Designing a nanobody against an Fe-S-cluster-containing dehydrogenase component

The surface this nanobody covers combines strands bearing aromatic side chains, neighbouring loops, short stretches of helix and an acidic segment near the start of the chain. It belongs to an Fe-S-cluster-containing dehydrogenase component from Desulforhopalus singaporensis. All structures and binding outcomes here come from evaluating computer models, and none has been measured.

Target sequence: MGEVESAVEQEPYVITIDYTRCSGCRVCELACSLSHYQECSSNLSRIRLVEVTVAGVVAAAPTLCQNCCDPPCEKICPTGATRRDPESNLMTVAEELCIGCKGCVHGCPFGATAINPYRDAAFRCDQCGGFPVCVEVCPENVLSYWPLSVVSNRLRRKRKKMSANFSLPAPTVL

Starting nanobody: QVQLQESGGGLVQAGGSLRLSCAASGSISSNGNMGWYRQAPGKQREFVAISDGRDTPEAGSVKGRFTISRDNAKNTVYLQMNSLEPEDTAVYYCNVHNFYKQYWGQGTQVTVSA

Computed backbone of the complex, before any changes:
Amino acid sequence: MGEVESAVEQEPYVITIDYTRCSGCRVCELACSLSHYQECSSNLSRIRLVEVTVAGVVAAAPTLCQNCCDPPCEKICPTGATRRDPESNLMTVAEELCIGCKGCVHGCPFGATAINPYRDAAFRCDQCGGFPVCVEVCPENVLSYWPLSVVSNRLRRKRKKMSANFSLPAPTVL
Amino acid sequence: QVQLQESGGGLVQAGGSLRLSCAASGSISSNGNMGWYRQAPGKQREFVAISDGRDTPEAGSVKGRFTISRDNAKNTVYLQMNSLEPEDTAVYYCNVHNFYKQYWGQGTQVTVSA
């Protein structure tokens, strides 16, 4: 009883991406930079559109920090500046400890970390304190912000749909 | 800090209805997520319905029967539960997400008799 309560009690919220709906408009980048730095600049955005290839077609896809369970960026950081914040449970950068080495930038498998040009320190998505502006402004509903339990429920329903579509019913079994 | 007070639970016969309420107090954003989870005896707490003020995803097991709604002026979230089944018997918990933290009520018992 107590173990189950503890696991659900503070489950992580995640920003999910349905890149198949992304138009590449970059409104999320502008909103992110404006919200954090009061400037509209892609260099100040913590969400970034990258080009990806899907089934031979080049498409735009937003990428941002995934708050990995075993983060390579934390392991690479020589000063301990990149670390998990115990209050938010998000990967953060203590700018006063960051030396600007870019190890975390090059080591992130998602390309979700960059250098803040005004601080010469790494920065990444902070989910806007739990109110992500990129989710709010996306005109195509590419981005969503839900707890893991909601995301898991949606994935389970998707798998059932895919099974029904791919599985031809055996004529003798229901 | 956020404090939650649930109400509206009780005993009801199968096919009946209940409306749960959860009033939130303290530092609350009107844009924060508010929702309902439930936990049956011997089972894990599971998602029922949640609202971010724009969308209202709900669990497949309650789709079409339960409706979540919000009164932002009162910082209150409601769960209208129709066509109740014995399988809906559980403790229902209100949930609010605010400033990186999730807050939970103490729960309200809903019991559906056959």
């Amino acid at each position: 009883m107590g173990e189950v309560e503890s696991a659900v009690e503070q489950e992580p919220y995640v920003i999910t991406i349905d890149y198949t709906r992304c138009s590449g408009c970059r409104v999320c980048e502008l909103a992110c930079s404006l919200s954090h730095y009061q400037e509209c600049s892609s260099n100040l955005s913590r969400i970034r559109l990258v080009e990806v290839t899907v089934a031979g077609v080049v498409a735009a896809a937003p990428t941002l920090c995934q708050n990995c369970c075993d983060p390579p960026c934390e392991k690479i950081c020589p000063t301990g500046a990149t670390r998990r914040d115990p209050e938010s449970n998000l990967m953060t950068v203590a700018e006063e400890l960051c030396i600007g080495c870019k190890g975390c930038v090059h080591g992130c498998p998602f390309g979700a970390t960059a250098i803040n040009p005004y601080r010469d320190a790494a920065f990444r998505c902070d989910q806007c304190g739990g109110f992500p502006v990129c989710v709010e402004v996306c005109p195509e509903n590419v981005l969503s912000y839900w707890p893991l339990s909601v995301v898991s429920n949606r994935l389970r329903r998707k798998r059932k749909k895919m099974s029904a579509n791919f599985s031809l019913p055996a004529p003798t079994v229901l | 800090q956020v404090q939650l007070q649930e109400s509206g639970g009780g005993l009801v016969q199968a096919g009946g209805s209940l409306r749960l309420s959860c009033a939130a107090s303290g530092s609350i954003s009107s844009n924060g997520n508010m929702g309902w989870y439930r936990q049956a005896p011997g089972k894990q707490r599971e998602f029922v319905a949640i609202s971010d003020g724009r969308d209202t995803p709900e669990a497949g097991s309650v789709k079409g029967r339960f409706t979540i709604s919000r009164d932002n002026a009162k910082n209150t979230v409601y769960l209208q539960m129709n066509s109740l089944e014995p399988e809906d018997t559980a403790v229902y918990y209100c949930n609010v997400h605010n400033f990186y933290k999730q807050y939970w009520g103490q729960g309200t018992q809903v019991t559906v008799s056959a």

Numbering runs sequentially along each chain, without an antibody numbering scheme. At the outset, CDR1 meets the target's Tyr13 and Phe131, CDR2 lies over its Trp146, and CDR3 reaches from its Gln10 to the loop around its Gly129. Each round mutates the baseline, the best design so far, which is initially the starting nanobody. Mutated residues always belong to the binder, and the partners they touch belong to the target.

Round 1. Ile50 in CDR2 rests on the target's Trp146 and Pro147, while Asn95 in CDR3 only grazes Tyr13. What follows from Ile50 to Leu with Asn95 to His? Prediction: the modelled interface deteriorates, and the baseline stays. Leu50 keeps the same partners and His95 hydrogen-bonds to Tyr13, but the binder's Gln102 and Trp104 lose hydrogen bonds to the target's Gln10 and Glu9. Those losses may outweigh the new bond.

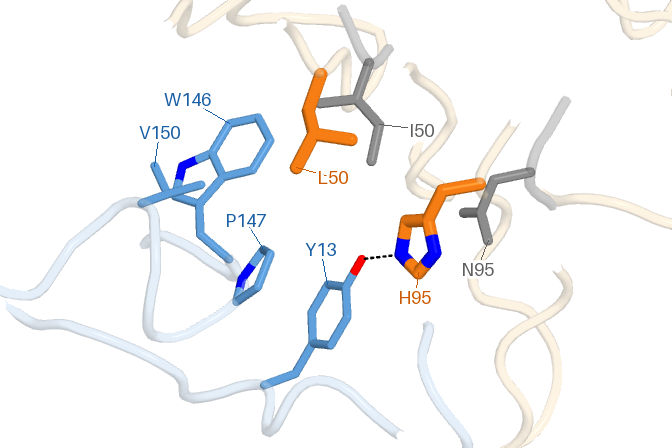
Ile50 to Leu and Asn95 to His near Tyr13, Trp146 and Pro147, with old side chains in gray, new ones in orange and target residues in blue. Dashes in these pictures mark polar contacts in a single prediction; the description keeps to bonds found in a majority of the models.

Round 2. Asn31 in CDR1 brushes the target's Phe131, and His97 in CDR3 lies against Tyr13 and Tyr145. How does the design respond to Asn31 to Arg and His97 to Tyr? Prediction: predicted affinity is higher, and both mutations enter the baseline. Arg31 packs against Phe131 and forms a salt bridge with Glu136. Tyr97 keeps both aromatic partners, reaches Gly130 and hydrogen-bonds to Tyr145. Longer reach and complementary chemistry plausibly help at either site.

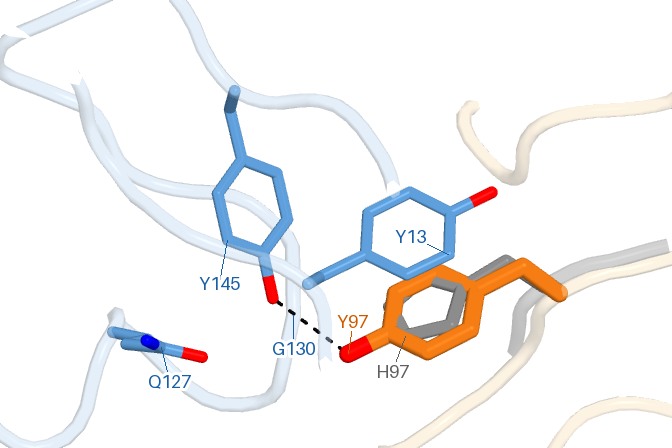
His97 to Tyr beside the target's Tyr13, Gly130 and Tyr145.

Round 3. Asp52 in CDR2 touches the target's Trp146. Tyr100 in CDR3 contacts Ser88, Leu90, Gly129 and Gly130, and hydrogen-bonds to the backbone of Asp126 and Gly129. What comes of Asp52 to Tyr with Tyr100 to Phe? Prediction: the modelled interface deteriorates sharply, so neither is kept. The nanobody cannot be placed reliably, leaving no contacts to interpret. A bulky ring at 52 might crowd Trp146, but the two mutations cannot be separated here.

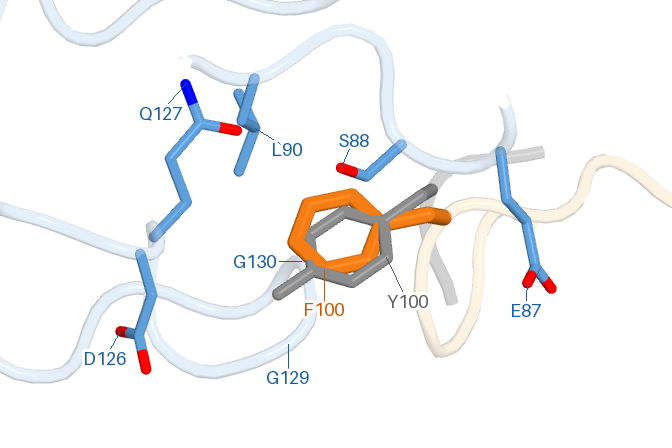
Tyr100 to Phe with the target's Ser88, Leu90, Asp126 and Gly129.

Round 4. Gly32 skims the target's Phe131, Ile50 covers Trp146 and Pro147, Arg54 packs against Glu136 and bonds to its backbone, and Tyr97 bonds to Tyr145. What happens with Gly32 to Asp, Ile50 to Leu, Arg54 to Tyr and Tyr97 to Phe? Prediction: the set is predicted to impair binding severely and is dropped. No dependable arrangement emerges. Adding a negative charge and removing a positive one near acidic Glu136 could contribute, as could losing the hydroxyl at 97.

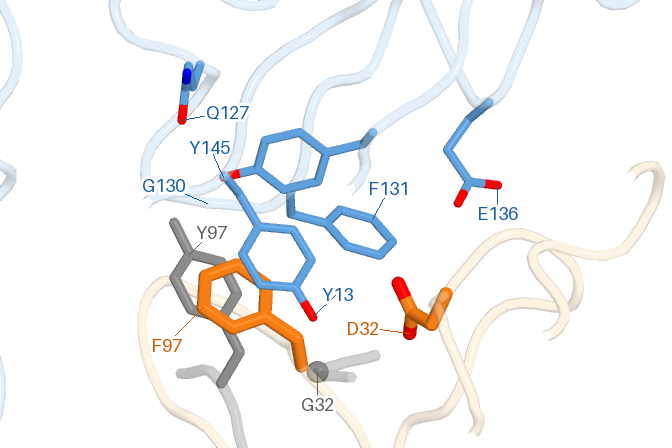
Tyr97 to Phe and Gly32 to Asp near the target's Tyr13, Phe131, Glu136 and Tyr145.

Round 5. Ser29 in CDR1 touches the target's Phe131, and Tyr97 sits against Tyr13, Gly130 and Tyr145. Where do Ser29 to Ile and Tyr97 to Lys lead? Prediction: predicted affinity is lower, and the baseline holds. Ile29 finds no additional partner. Lys97 still meets both tyrosines but lacks the Gly130 contact and the bond to Tyr145, while the binder's Arg54 releases Glu136. A flexible chain probably fills this aromatic site less well than a ring.

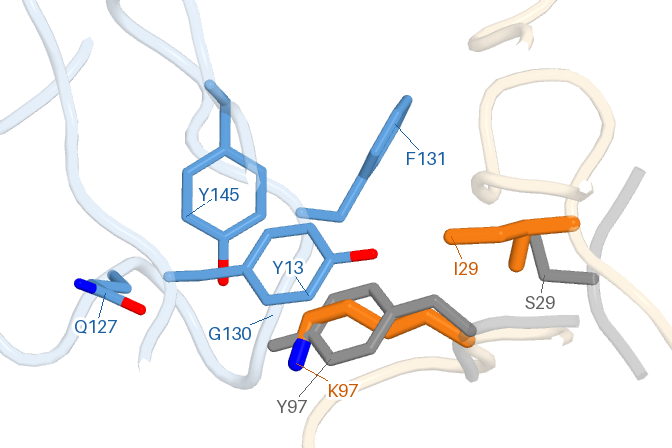
Tyr97 to Lys and Ser29 to Ile with the target's Tyr13, Phe131 and Tyr145.

Round 6. Asn33 in CDR1 packs against the target's Tyr13 and hydrogen-bonds to it, while Arg54 in CDR2 engages Glu136. What do Asn33 to His and Arg54 to Lys bring? Prediction: the modelled interface improves, and this becomes the baseline. His33 spans Tyr13, Tyr145 and Trp146 and bonds to the backbone of Tyr145, while Lys54 bonds to Asn141. A compact polar ring seems suited to these aromatics, although either mutation could supply the gain. It comes despite the binder's Arg45 and Trp104 losing touch with the target's Glu9.

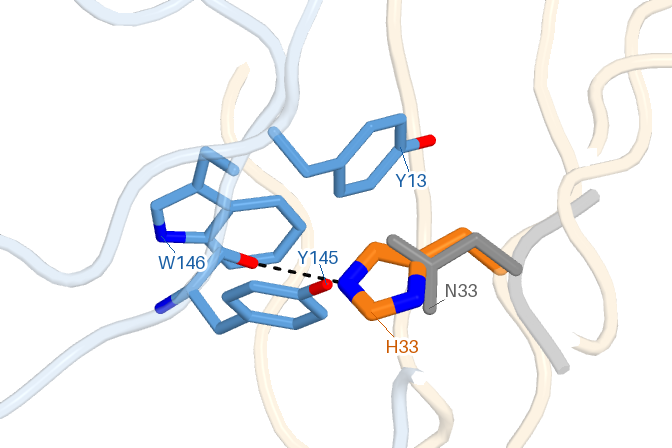
Asn33 to His among the target's Tyr13, Tyr145 and Trp146.

Round 7. Asp52 still touches the target's Trp146, and Tyr100 still bonds to the backbone of Asp126 and Gly129. How does Asp52 to Arg fare alongside Tyr100 to Phe? Prediction: the pair is predicted to impair binding and is set aside. The nanobody shifts, and Arg52 bonds to the backbone of Tyr145 while the binder's His33 loses both Tyr145 and Trp146. Phe100 keeps its packing and adds Gln127, but forms neither backbone bond. In this setting, the new contacts apparently do not repay the losses.

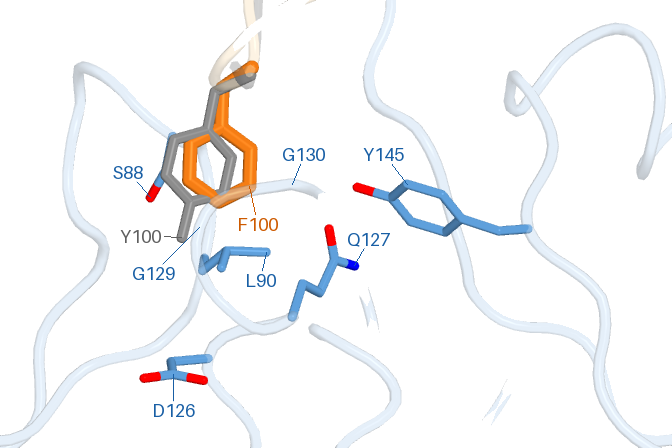
Tyr100 to Phe beside the target's Leu90, Asp126, Gln127 and Gly129.

Round 8. His33 contacts the target's Tyr13, Tyr145 and Trp146, and Pro57 in CDR2 rests on Trp146 and Val150. What is the effect of His33 to Tyr with Pro57 to Trp? Prediction: predicted affinity is much lower, leaving the baseline in place. Tyr33 preserves the histidine's contacts. Trp57 keeps Val150 and reaches Asn153, Arg154 and Arg157, but leaves Trp146, and contacts loosen in CDR3. Giving up proline's rigidity and its fit against Trp146 may be costly, though the contacts do not fully explain so large a drop.

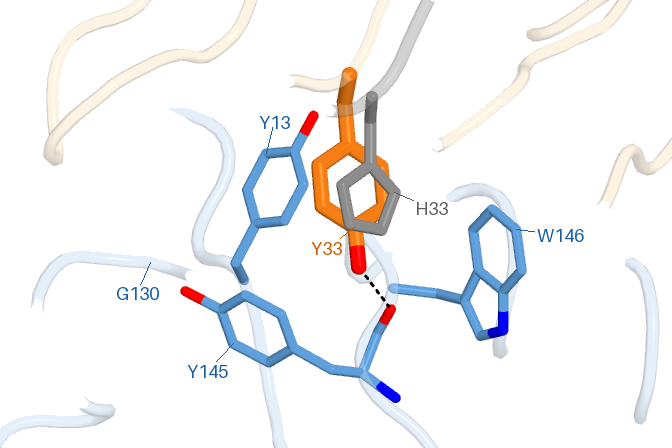
His33 to Tyr with the target's Tyr13, Tyr145 and Trp146.

Round 9. In CDR3, Phe99 lies on the target's Phe131, while Gln102 hydrogen-bonds with Gln10 and the backbone of Glu11 and packs against Tyr13. What results from Phe99 to Pro and Gln102 to Asn? Prediction: the modelled interface deteriorates greatly, and both are discarded. Pro99 still meets Phe131, but Asn102 retains only the Glu11 bond, and the binder's Tyr97 loses Gly130. The shorter amide may lack reach, and proline may distort the loop.

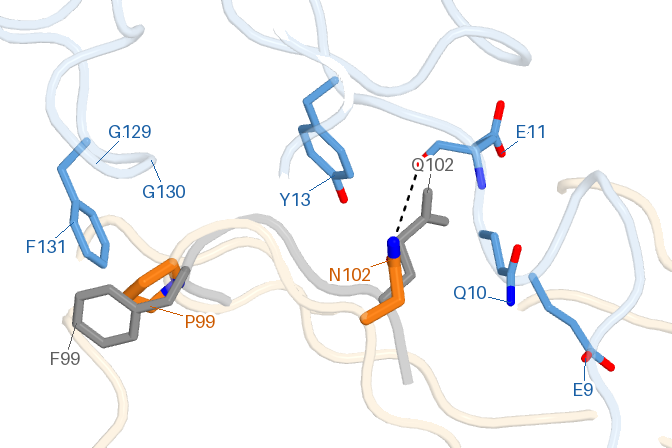
Gln102 to Asn and Phe99 to Pro near the target's Gln10, Glu11, Tyr13 and Phe131.

Round 10. Arg31 engages the target's Phe131 and Glu136, while Asp52, Asp55 and Pro57 all touch Trp146. How do Arg31 to Ile, Asp52 to Glu, Asp55 to Gln and Pro57 to Ser work together? Prediction: they are predicted to impair binding substantially, so the baseline stands. Glu52 and Gln55 stay on Trp146, but Ile31 has no lasting partner, Ser57 makes only glancing contact, and the binder's Ser29 leaves Phe131. Thinner coverage of both aromatic side chains is a likely cause.

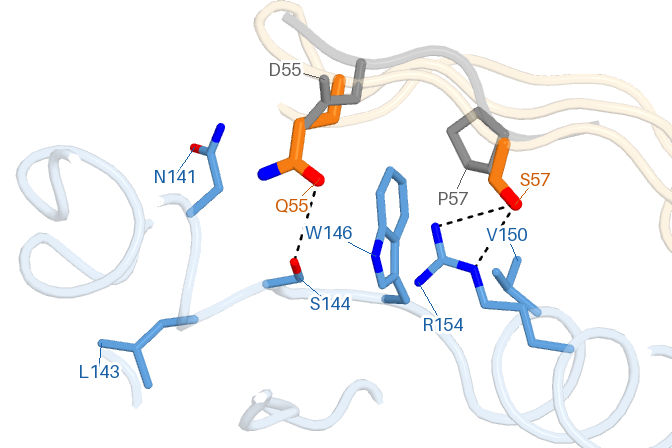
Pro57 to Ser and Asp55 to Gln near the target's Trp146, Val150 and Arg154.

Round 11. Ser29 and Asp52 are small polar residues against the target's Phe131 and Trp146, respectively. What if they become hydrophobic, through Ser29 to Leu and Asp52 to Met? Prediction: predicted affinity is far lower, and neither carries forward. Leu29 stays on Phe131 and Met52 adds Pro147. The binder's His33 gains a bond to Tyr13 but loses Trp146 and its bond to Tyr145, and its Tyr37 stops bonding to Glu11. The extra hydrophobic bulk may disturb neighbouring contacts.

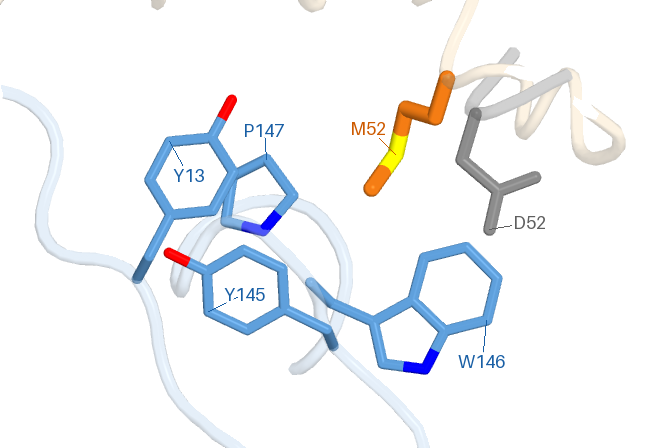
Asp52 to Met beside the target's Tyr145, Trp146 and Pro147.

Round 12. Pro57 rests on the target's Trp146 and Val150, Asn95 grazes Tyr13, Tyr97 meets Tyr13 and Tyr145, and Tyr100 occupies the site between Leu90 and Gly129. What follows Pro57 to Ser, Asn95 to Arg, Tyr97 to Gly and Tyr100 to His? Prediction: the modelled interface deteriorates severely, and the set is rejected. The complex has no trustworthy geometry to inspect. Removing the side chain at 97 would plausibly leave a gap, but that is only one candidate cause.

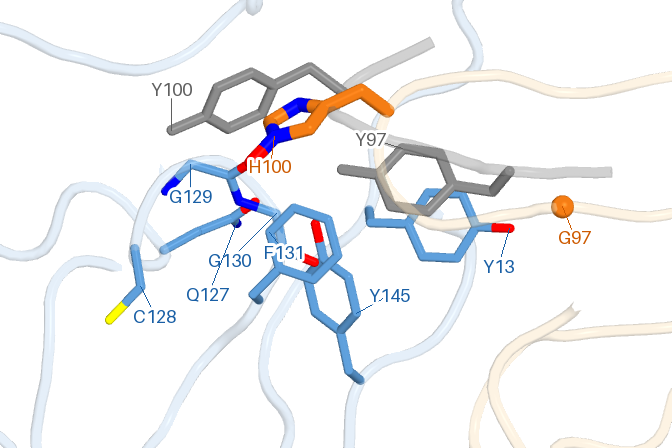
Tyr100 to His and Tyr97 to Gly near the target's Tyr13, Gly129, Gly130 and Tyr145.

Round 13. Ser29 and Phe99 share the target's Phe131, Asp52 touches Trp146, and Tyr100 contacts Leu90 and the Gly129 loop. What do Ser29 to Val, Asp52 to Ser, Phe99 to Ile and Tyr100 to Phe produce? Prediction: predicted affinity is much lower, and the baseline remains. The nanobody's position is too uncertain for contacts to explain the result. Branched side chains at 29 and 99 might strain their loops.

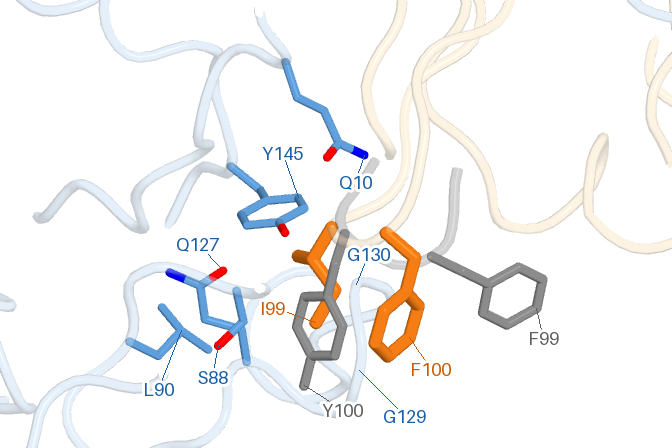
Tyr100 to Phe and Phe99 to Ile with the target's Ser88, Leu90, Gly129 and Gly130.

Round 14. Gly32 lies at the edge of the target's Phe131, Ile50 and Asp52 meet Trp146, and Lys54 bonds to Asn141. How does the design take Gly32 to Pro, Ile50 to Thr, Asp52 to Glu and Lys54 to Leu? Prediction: this combination is predicted to impair binding heavily and is not retained. No reliable binding mode appears. Proline could restrict CDR1, threonine offers less hydrophobic surface, and leucine's side chain cannot bond to Asn141, but none is tested alone.

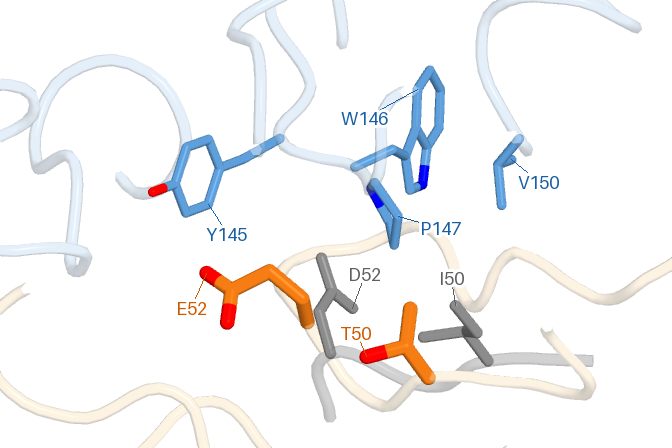
Ile50 to Thr and Asp52 to Glu near the target's Trp146, Pro147 and Val150.

Round 15. Lys101 makes slight contact with the target's Gln10, and Gln102 engages Gln10, Glu11 and Tyr13. What happens when the positive charge moves along CDR3, through Lys101 to Leu and Gln102 to Lys? Prediction: the modelled interface deteriorates drastically, so the baseline is unchanged. The model yields no convincing placement. Together with round 9, this suggests that glutamine's length and amide matter at 102, although both rounds also alter another residue.

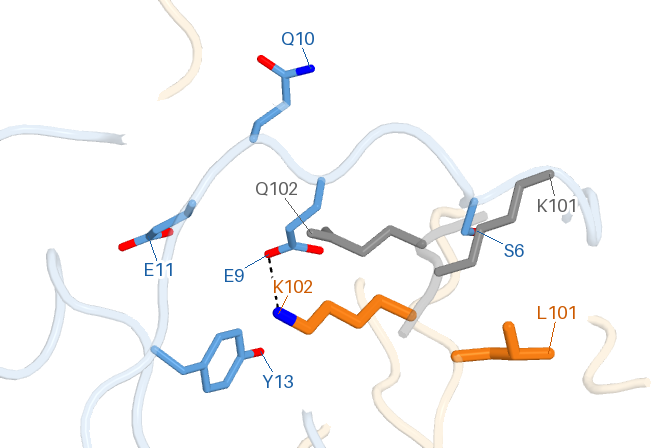
Gln102 to Lys and Lys101 to Leu beside the target's Glu9, Gln10, Glu11 and Tyr13.

Round 16. Asp52 touches the target's Trp146, Gly53 has no consistent partner, Phe99 lies on Phe131, and Tyr100 bonds to the backbone of Asp126 and Gly129. What comes of Asp52 to Arg, Gly53 to Thr, Phe99 to Ala and Tyr100 to Phe? Prediction: the set is predicted to improve binding and becomes the baseline. The nanobody shifts, and Arg52 packs against Trp146 while bonding to Ser144 and the backbone of Tyr145. Thr53 meets Glu136, Ala99 keeps Phe131, and Phe100 adds Gln127 while giving up the backbone bonds. The binder's Arg45 gains a salt bridge to Glu9, though its Arg31 loses the one to Glu136 and its His33 loses Trp146 and the bond to Tyr145. Round 7 has the same Arg52 and Phe100, so the difference lies with Thr53, Ala99 or both, perhaps because they let the shifted nanobody seat more closely.

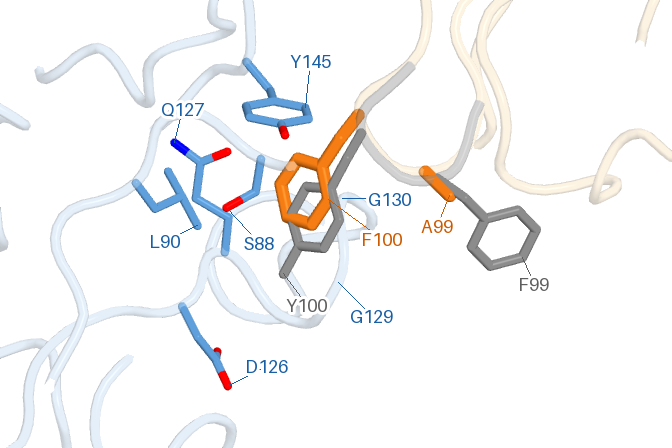
Tyr100 to Phe and Phe99 to Ala near the target's Ser88, Leu90, Gln127 and Gly129.

The round 16 design is the best overall, combining its mutations with those of rounds 2 and 6. Its interface is modelled with confidence, and its predicted affinity is far higher than that of the starting nanobody.

Final nanobody: QVQLQESGGGLVQAGGSLRLSCAASGSISSRGHMGWYRQAPGKQREFVAISRTKDTPEAGSVKGRFTISRDNAKNTVYLQMNSLEPEDTAVYYCNVYNAFKQYWGQGTQVTVSA

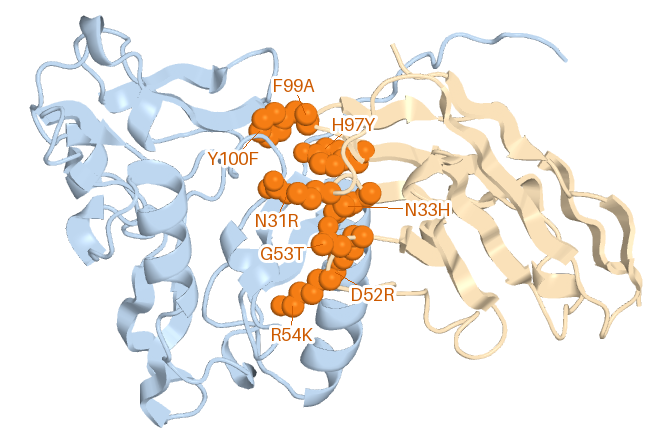
The whole final complex, with the target in pale blue, the binder in pale orange and side chains that differ from the start as orange spheres.

What does this target want from a binder? The predictions favor covering its Tyr13, Tyr145 and Trp146 with side chains that pack and, where possible, hydrogen-bond: tyrosine at binder position 97, histidine at 33, glutamine at 102 and arginine at 52, with compact Pro57 alongside. Arg52 is favored only in the company of Thr53 and Ala99. An aromatic ring at binder position 100 suits the site by the target's Leu90 and Gly129, where the hydroxyl is dispensable in the final combination, and binder Ser29, Arg31 and Ala99 suffice to cover the target's Phe131. At the edges, the models favor positive side chains: binder Arg45 and Lys101 pair with the target's Glu9 and Glu87, and Lys54 lies against its Glu136 while bonding to its Asn141 and nearby backbone.

The predictions disfavor designs that put larger hydrophobic residues at binder position 29, remove the tyrosine at 97, or replace Gly32, Ile50, Pro57 or Gln102. Because every round combines mutations, these cautions apply most firmly to the combinations tried.